The target is a DUF1850 domain-containing protein from Bacillota.

Target sequence: MIIAAAVVVLPRSGYYLTLRNRDTGEVYARYKMGEGDRFSVTFIHSVNKYPLTDTYEIENKTIYVEETTYCSFGAGVQTELNPGETLSKVYIDRPDYQGWAMVIGNIHQDRTNVGYIVGTVSDHVLNVNGEDVSLRDLCGKNAPVRFNYEFWLV

Starting binder sequence: SNEFFAGYSPEELGKMLKQIVNIVKYDPEGPTVDVPKRVVKLLIRALRDHPEEIQKLKDEDEKSREIIEELMKEVEEEENQ

Predicted structure:
Amino acid sequence: MIIAAAVVVLPRSGYYLTLRNRDTGEVYARYKMGEGDRFSVTFIHSVNKYPLTDTYEIENKTIYVEETTYCSFGAGVQTELNPGETLSKVYIDRPDYQGWAMVIGNIHQDRTNVGYIVGTVSDHVLNVNGEDVSLRDLCGKNAPVRFNYEFWLV
Amino acid sequence: SNEFFAGYSPEELGKMLKQIVNIVKYDPEGPTVDVPKRVVKLLIRALRDHPEEIQKLKDEDEKSREIIEELMKEVEEEENQ
């Protein structure tokens, strides 16, 4: 009975998407997320100079990459890439890109070591819980950021 | 022959090939590492009748040549199964 009461009075306890410095373990932020929730990271590819977006989903307490979007790469009729994976197109109307983009969807690959090095020239932008978050502002330029999905008692 | 790329000129497909090869070349440890390689193979198939466009990219640098030659070999193996 005591354990059940303690759980009820700690409403912020639960599973979080946590952003950490890969090398030091410093926690930059936590975002409460549940099964089926998605987050994405968008950045400008340093050589191609076009936006690239990776989209992730929480499934079975695990981060899966589900979609990737390549701007400046428009393509034709929808097809299947691998069994179950889709190759399609979408029109992107962004300040930094207006045009067709190639979308590879239903990737469904485990990404227990999701990480990025935050850009020094262009930003990495996290979209989580409906909000855009500048990783440059949150973590600093050139920060080695690791994403984990983990339980927190807060 | 690939419907996904229908309506693009060989030159446009060659530019697309270059962009995706750059992703393979510069982000080999990325979260979607196998996905760009599969797209390169699709573009290699689409450019089957235009080997000159693939050759242009192979001639640009050694690393692009290595990536393309490896993936062309994989395409050939997959078509012989």

None of these binders has been made or tested, so every structure and binding effect described here is a prediction.

The first step mutates the binder from A to E at position 6 and from D to E at position 27. Both sit in loops, where A6 has no steady contact with the target and D27 only grazes the target's H45. The variant is predicted to bind worse, and we keep the starting design. The model cannot place it with confidence, so there are no new contacts to read and no way to apportion the loss.

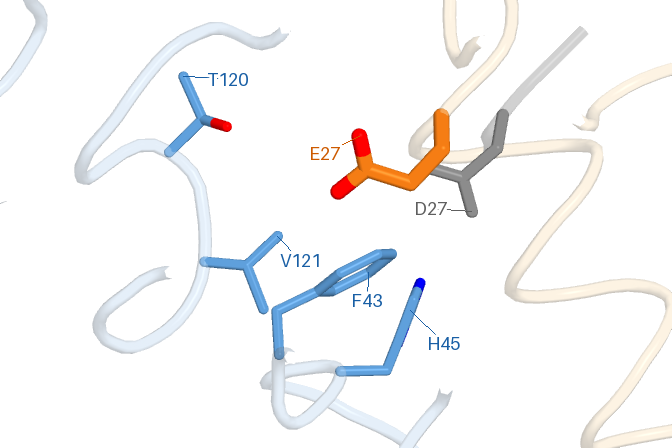
D to E at binder position 27 near target F43, H45, T120 and V121, with the old side chain in gray, the new one in orange and target residues in blue. The close-ups each come from a single predicted structure, whose polar contacts are dashed; the discussion ignores those that don't recur across predictions.

Next come Q to E at position 19 and G to H at position 30. Q19, in the first helix, lies against the target's N48 and Y50, hydrogen bonding to S72 and, through the backbone, to N48. G30 is a loop residue with no lasting contact. The modelled interface is plausibly more stable, and this becomes the best design so far. E19 keeps those hydrogen bonds and trades Y50 for F73. H30 settles against the target's F43, D54 and Y116 and hydrogen bonds to D54. Nearby, binder T32 also bonds to D54 and binder D34 forms a salt bridge with target R111, though binder F4 and I20 give up some contacts. A polar ring suits this mix of aromatics and acid, so I suspect the histidine, but the mutations are not tested separately.

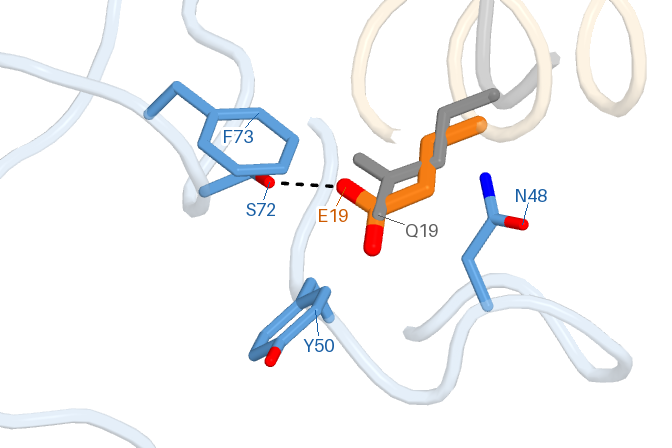
Q to E at binder position 19, with target N48, Y50, S72 and F73.

From that design we try M to L at position 16 and R to E at position 38. M16, in the first helix, rests on the target's F73. R38, in the second, lies along target L81 and N82 and makes a salt bridge with E85. Predicted binding worsens sharply, and no reliable pose emerges. An acid facing E85 could be repelled, but the leucine may contribute too.

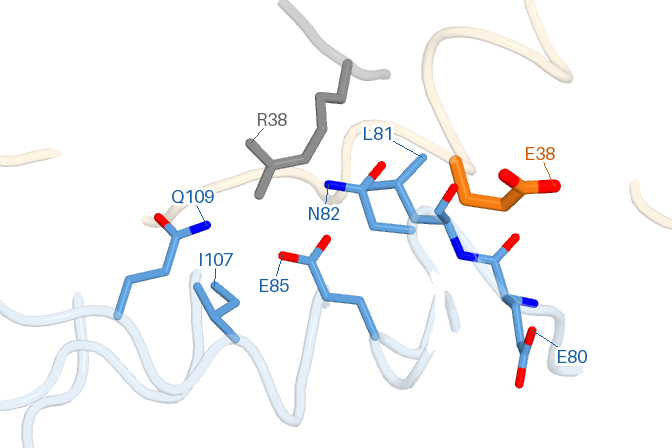
R to E at binder position 38, overlaid on the earlier pose, with target L81, N82 and E85 among the surrounding residues.

The same sites now take M to F at position 16 and R to M at position 38, replacing the methionine on target F73 and the arginine paired with target E85. As a result, predicted affinity is lost. F16 keeps F73 and reaches the target's M102, while M38 touches its L81 and I104. The salt bridge is gone, as is a hydrogen bond from binder Y8 to the backbone of target A75. The added nonpolar packing may not repay those polar losses.

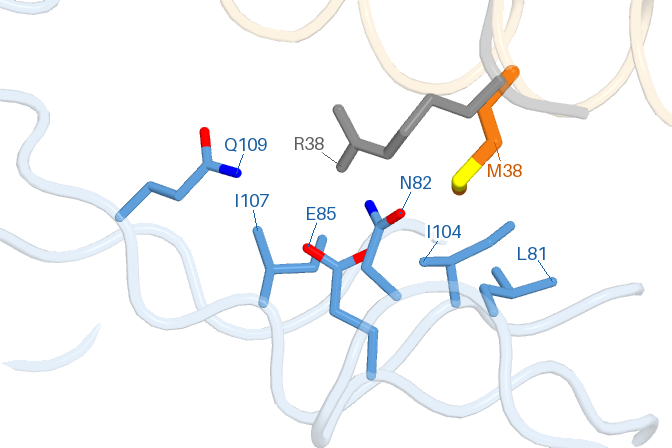
R to M at binder position 38, with target L81, N82, E85, I104, I107 and Q109.

Then comes M to E at position 16 alone, again changing the side chain that leans on target F73. This variant is expected to bind far worse. There is no dependable pose, but the likely trouble is a carboxylate pushed against a nonpolar surface, where it sheds water and gets little in return.

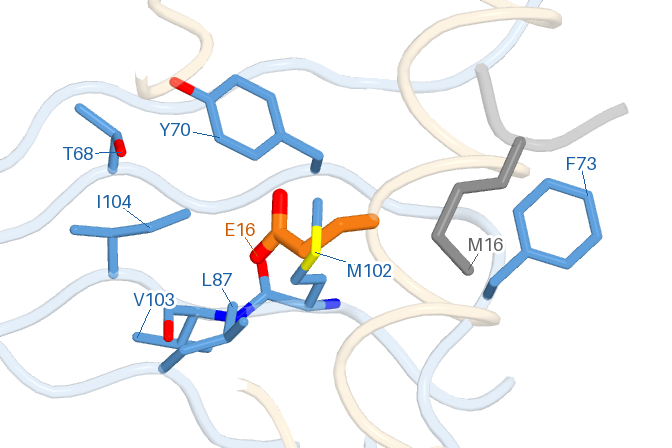
M to E at binder position 16, overlaid on the earlier pose, with target residues including Y70, F73, L87 and M102.

Near the binder's N terminus, the next step makes F to H at position 4 and Y to V at position 8. F4 lies against the target's G76, L87, S88 and M102, and Y8 touches target A75 and hydrogen bonds to its backbone. The predicted interface is plausibly as stable as before, so the best design so far stands. H4 only brushes target Q78 and E80, V8 finds no steady partner, and the binder shifts, its M16 moving from target F73 to V77. These loop aromatics appear dispensable, though the altered pose clouds the comparison.

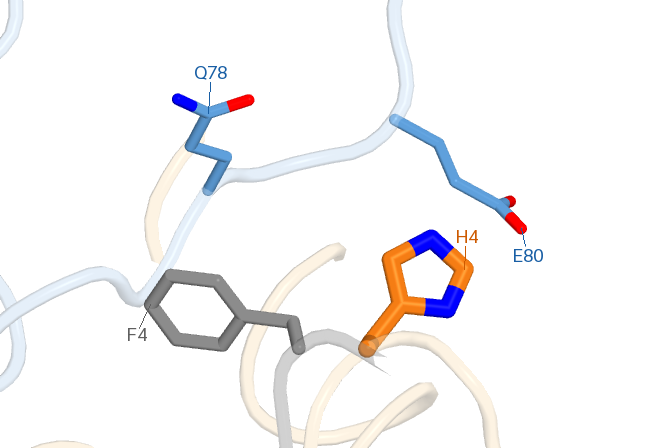
F to H at binder position 4, with the old binder overlaid on the new pose, near target Q78 and E80.

Now we take T to E at position 32 with R to Q at position 38. T32, in the loop between the helices, nestles against the target's D54, V65 and T68 and hydrogen bonds to D54, while R38 pairs with target E85. The computed verdict is much weaker binding, with no trustworthy pose. Replacing a small hydrogen bond donor with a longer acid beside D54 looks unfavorable, but I cannot separate that from the loss of the arginine.

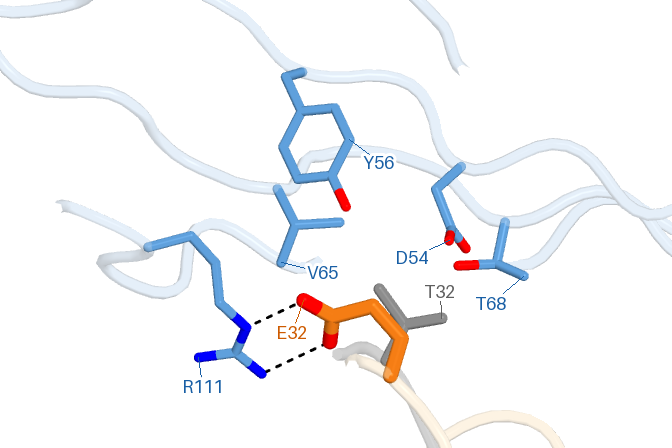
T to E at binder position 32, with target D54, Y56, V65, T68 and R111.

R to L at position 38 follows on its own, removing the arginine that spans target L81, N82 and E85. Predicted affinity falls steeply, and the model again settles on no pose. Here the loss belongs to position 38. A branched hydrocarbon might suit L81, but it offers nothing to the polar N82 and E85.

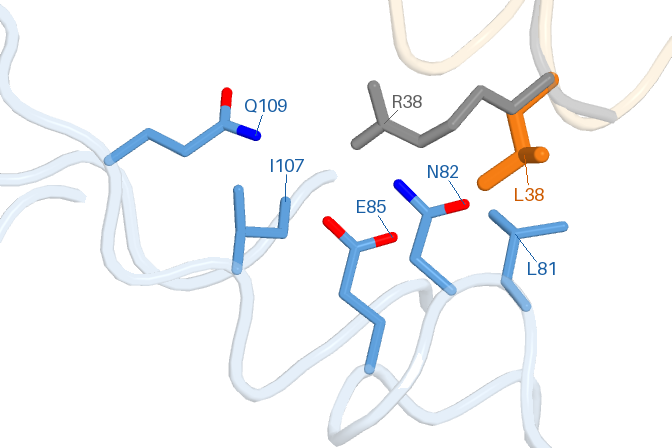
R to L at binder position 38, overlaid on the earlier pose, with target L81, N82, E85, I107 and Q109.

Back in the N-terminal loop, we try F to L at position 4, where the ring touches target G76, L87, S88 and M102. This variant is predicted to bind better and becomes the best design so far. L4 merely skims the target's V77, while binder P36 now meets target Y70. Perhaps removing the ring lets the second helix seat better, but the contacts do not really explain the gain.

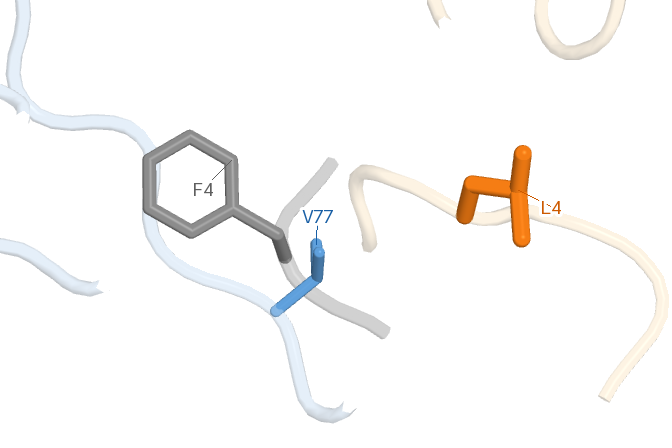
F to L at binder position 4, with the old binder overlaid on the new pose, near target V77.

On that background comes I to V at position 20, a first-helix residue resting on the target's F73. The modelled interface is plausibly far less stable. V20 makes no steady contact, and binder V35 loses target I107, although binder N22 gains a backbone hydrogen bond with target H45. Valine is only one carbon smaller, which suggests that reach matters a great deal here.

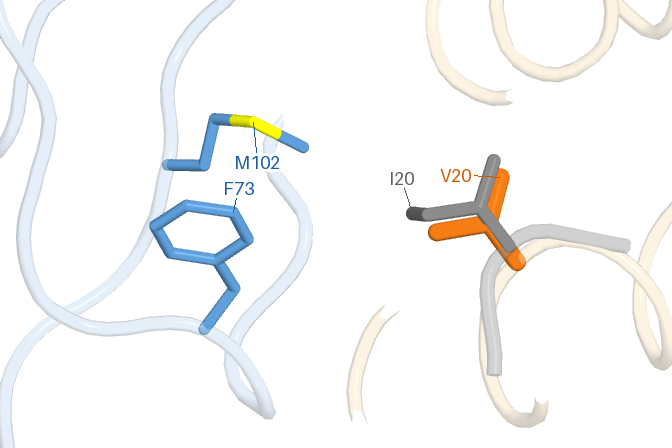
I to V at binder position 20, with target F73 and M102.

The next pair is E to A at position 3 and P to W at position 36. E3 has no regular contact with the target, and P36, early in the second helix, touches target Y70. Predicted binding improves, and both mutations pass into the best design so far. A3 still makes no steady contact, but W36 spreads across the target's T68, T69, Y70, M102 and I104 and hydrogen bonds to T68. Binder E19 and I20 also pick up Y70, E19 with a hydrogen bond. The tryptophan is the likelier cause, since an indole can cover a broad nonpolar patch while donating a hydrogen bond, although it is not tested alone.

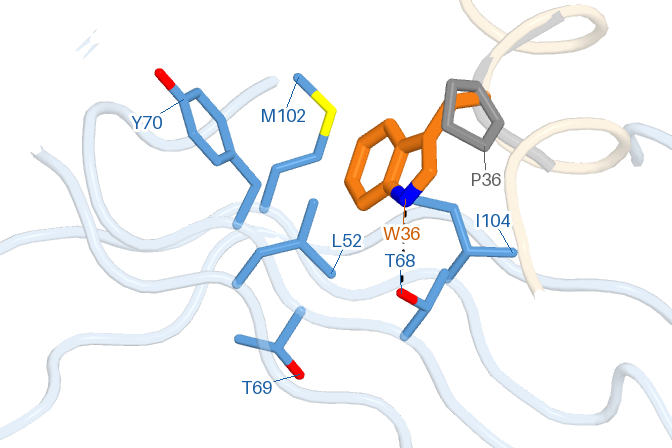
P to W at binder position 36, with target L52, T68, T69, Y70, M102 and I104.

We then make L to E at position 4 and I to R at position 20. L4 lightly touches the target's G76, V77 and T79, and I20 sits against its Y70 and F73. Predicted affinity is neither gained nor lost, and neither mutation is kept. E4 forms a backbone-to-backbone hydrogen bond with V77. R20 lies along target Y70 and M102 and hydrogen bonds to the backbone of F73 and G74. Its long aliphatic stem probably stands in for isoleucine while its charged tip finds polar partners.

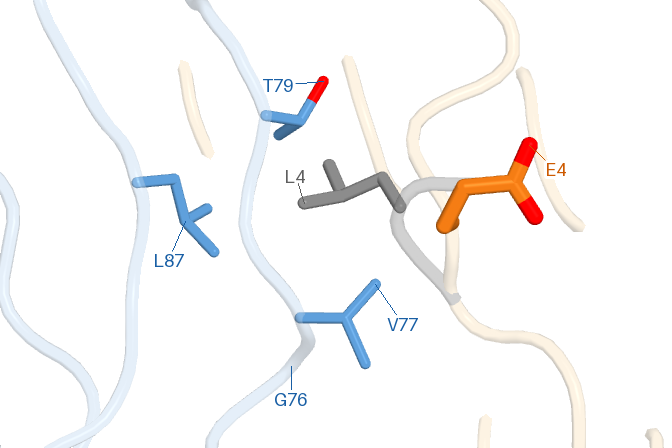
L to E at binder position 4, with target G76, V77, T79 and L87.

Another step combines I to P at position 23 with D to E at position 34. I23, in the first helix, contacts the target's L52 and Y70, and D34, in the second, holds the salt bridge to target R111. The model expects this variant to bind much worse. Neither new residue keeps a steady contact, the pose moves, and binder E19 loses its hydrogen bonds to target N48 and Y70. Proline lacks a backbone NH and may distort the helix, though the lost salt bridge could matter as well.

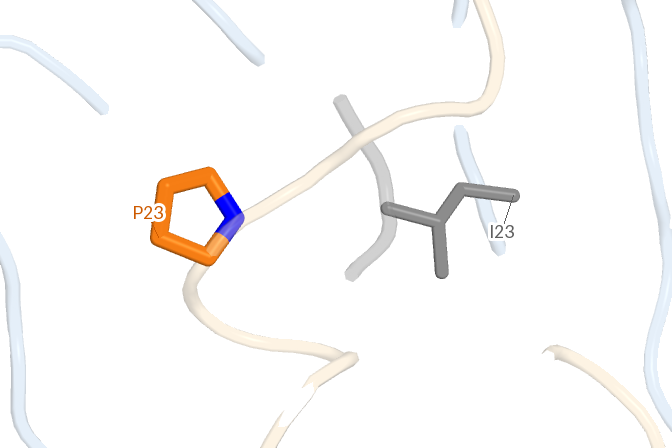
I to P at binder position 23, with the old binder overlaid on the new pose and no target residue close enough to draw.

Next are D to N at position 27 and R to N at position 38. By now D27 touches target F43 and hydrogen bonds to H45, and R38 retains its contacts with target L81, N82 and E85. The computed interface is plausibly about as stable as before, and we leave the best design so far unchanged. N27 preserves the bond to H45, while N38 barely reaches N82. So the salt bridge is not indispensable here. A small polar residue may be tolerated, or N27 or the earlier gains may be compensating.

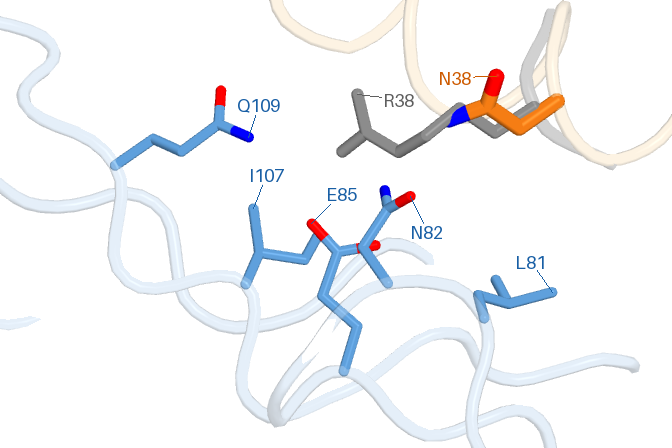
R to N at binder position 38, with target L81, N82, E85, I107 and Q109.

R to E at position 38 now comes by itself, reversing the charge that faces target E85. Predicted binding is greatly worsened, and the binder has no convincing pose. Since the asparagine variant holds up without the salt bridge, repulsion between the two glutamates is the likelier explanation.

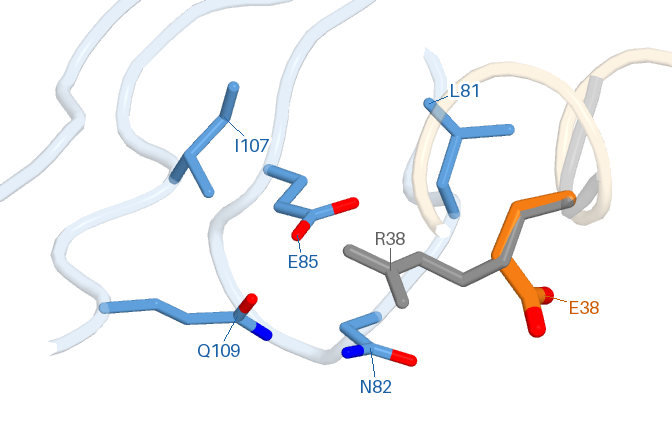
R to E at binder position 38, overlaid on the earlier pose, with target L81, N82, E85, I107 and Q109.

We move to E to K at position 19 and D to M at position 27. E19 lies against the target's N48, Y70 and F73, with hydrogen bonds to Y70 and S72 and a backbone bond to N48. D27 touches target F43 and bonds to H45. With these mutations, expected affinity drops. K19 retains only the backbone bond and F73, and M27 touches F43 and H45 without hydrogen bonding. Both sites lose side-chain oxygens that can accept hydrogen bonds, and either loss could be responsible.

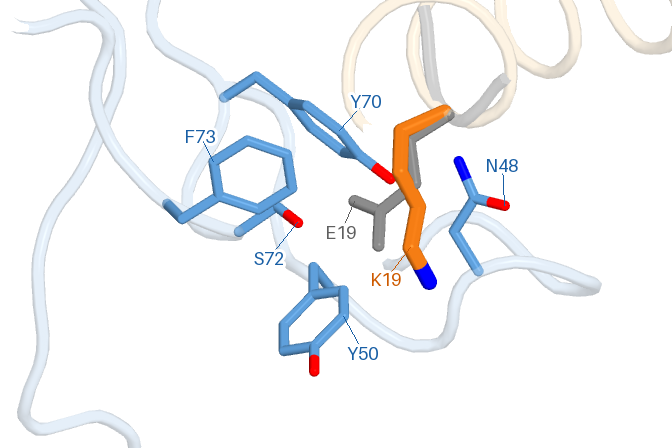
E to K at binder position 19, with target N48, Y50, Y70, S72 and F73.

Then we try I to M at position 20, where the isoleucine rests against target Y70 and F73. The variant is predicted to bind about the same, so isoleucine stays. M20 touches the same rings, which fits the idea that this position needs enough length more than one exact shape.

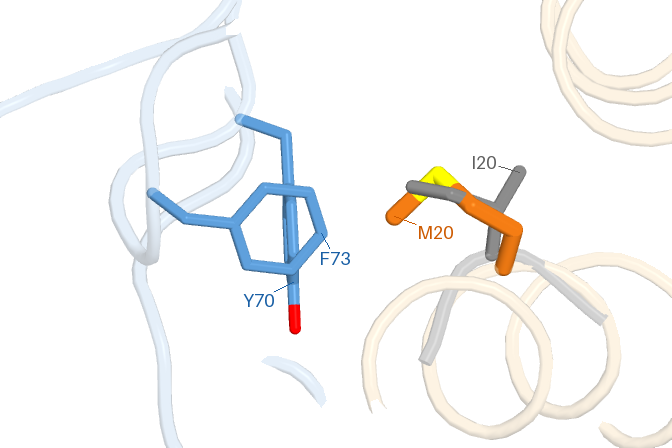
I to M at binder position 20, with target Y70 and F73.

The best design overall carries E to A at position 3, F to L at position 4, Q to E at position 19, G to H at position 30 and P to W at position 36. It is predicted to bind far better than the starting design, with a confidently modelled interface.

Final binder sequence: SNALFAGYSPEELGKMLKEIVNIVKYDPEHPTVDVWKRVVKLLIRALRDHPEEIQKLKDEDEKSREIIEELMKEVEEEENQ

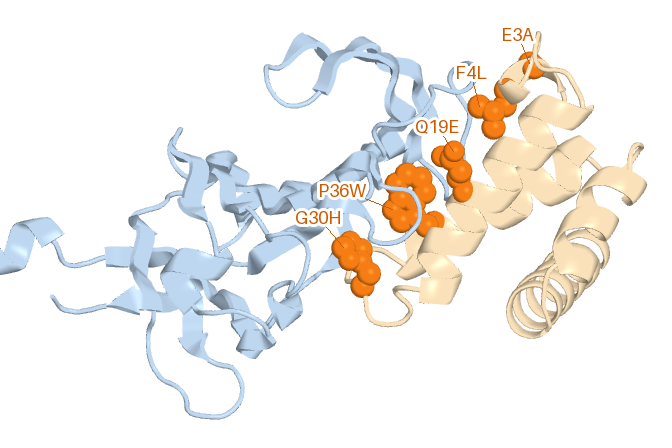
The final complex, with the target in pale blue, the binder in pale orange and the side chains that differ from the start as orange spheres.

The predictions favor a binder that covers the target's nonpolar surface around Y70, F73, M102 and I104. That means methionine at binder position 16, isoleucine or methionine at 20, isoleucine at 23 and tryptophan at 36, with V35, V39 and L42 extending the packing toward target I107 and L81. Around this, they favor matched polar groups: binder E19 for target Y70 and S72, aspartate or asparagine at 27 for H45, binder H30 and T32 for D54, binder D34 for R111, and binder R38 for E85. The N-terminal loop is more forgiving, and does better with leucine than phenylalanine at position 4.

The clearest things to avoid, on these predictions, are glutamate at binder position 16, a side chain as short as valine at 20, and glutamate or leucine at 38. Lysine at 19, proline at 23 and glutamate at 32 also look unfavorable, though each is seen only alongside another mutation.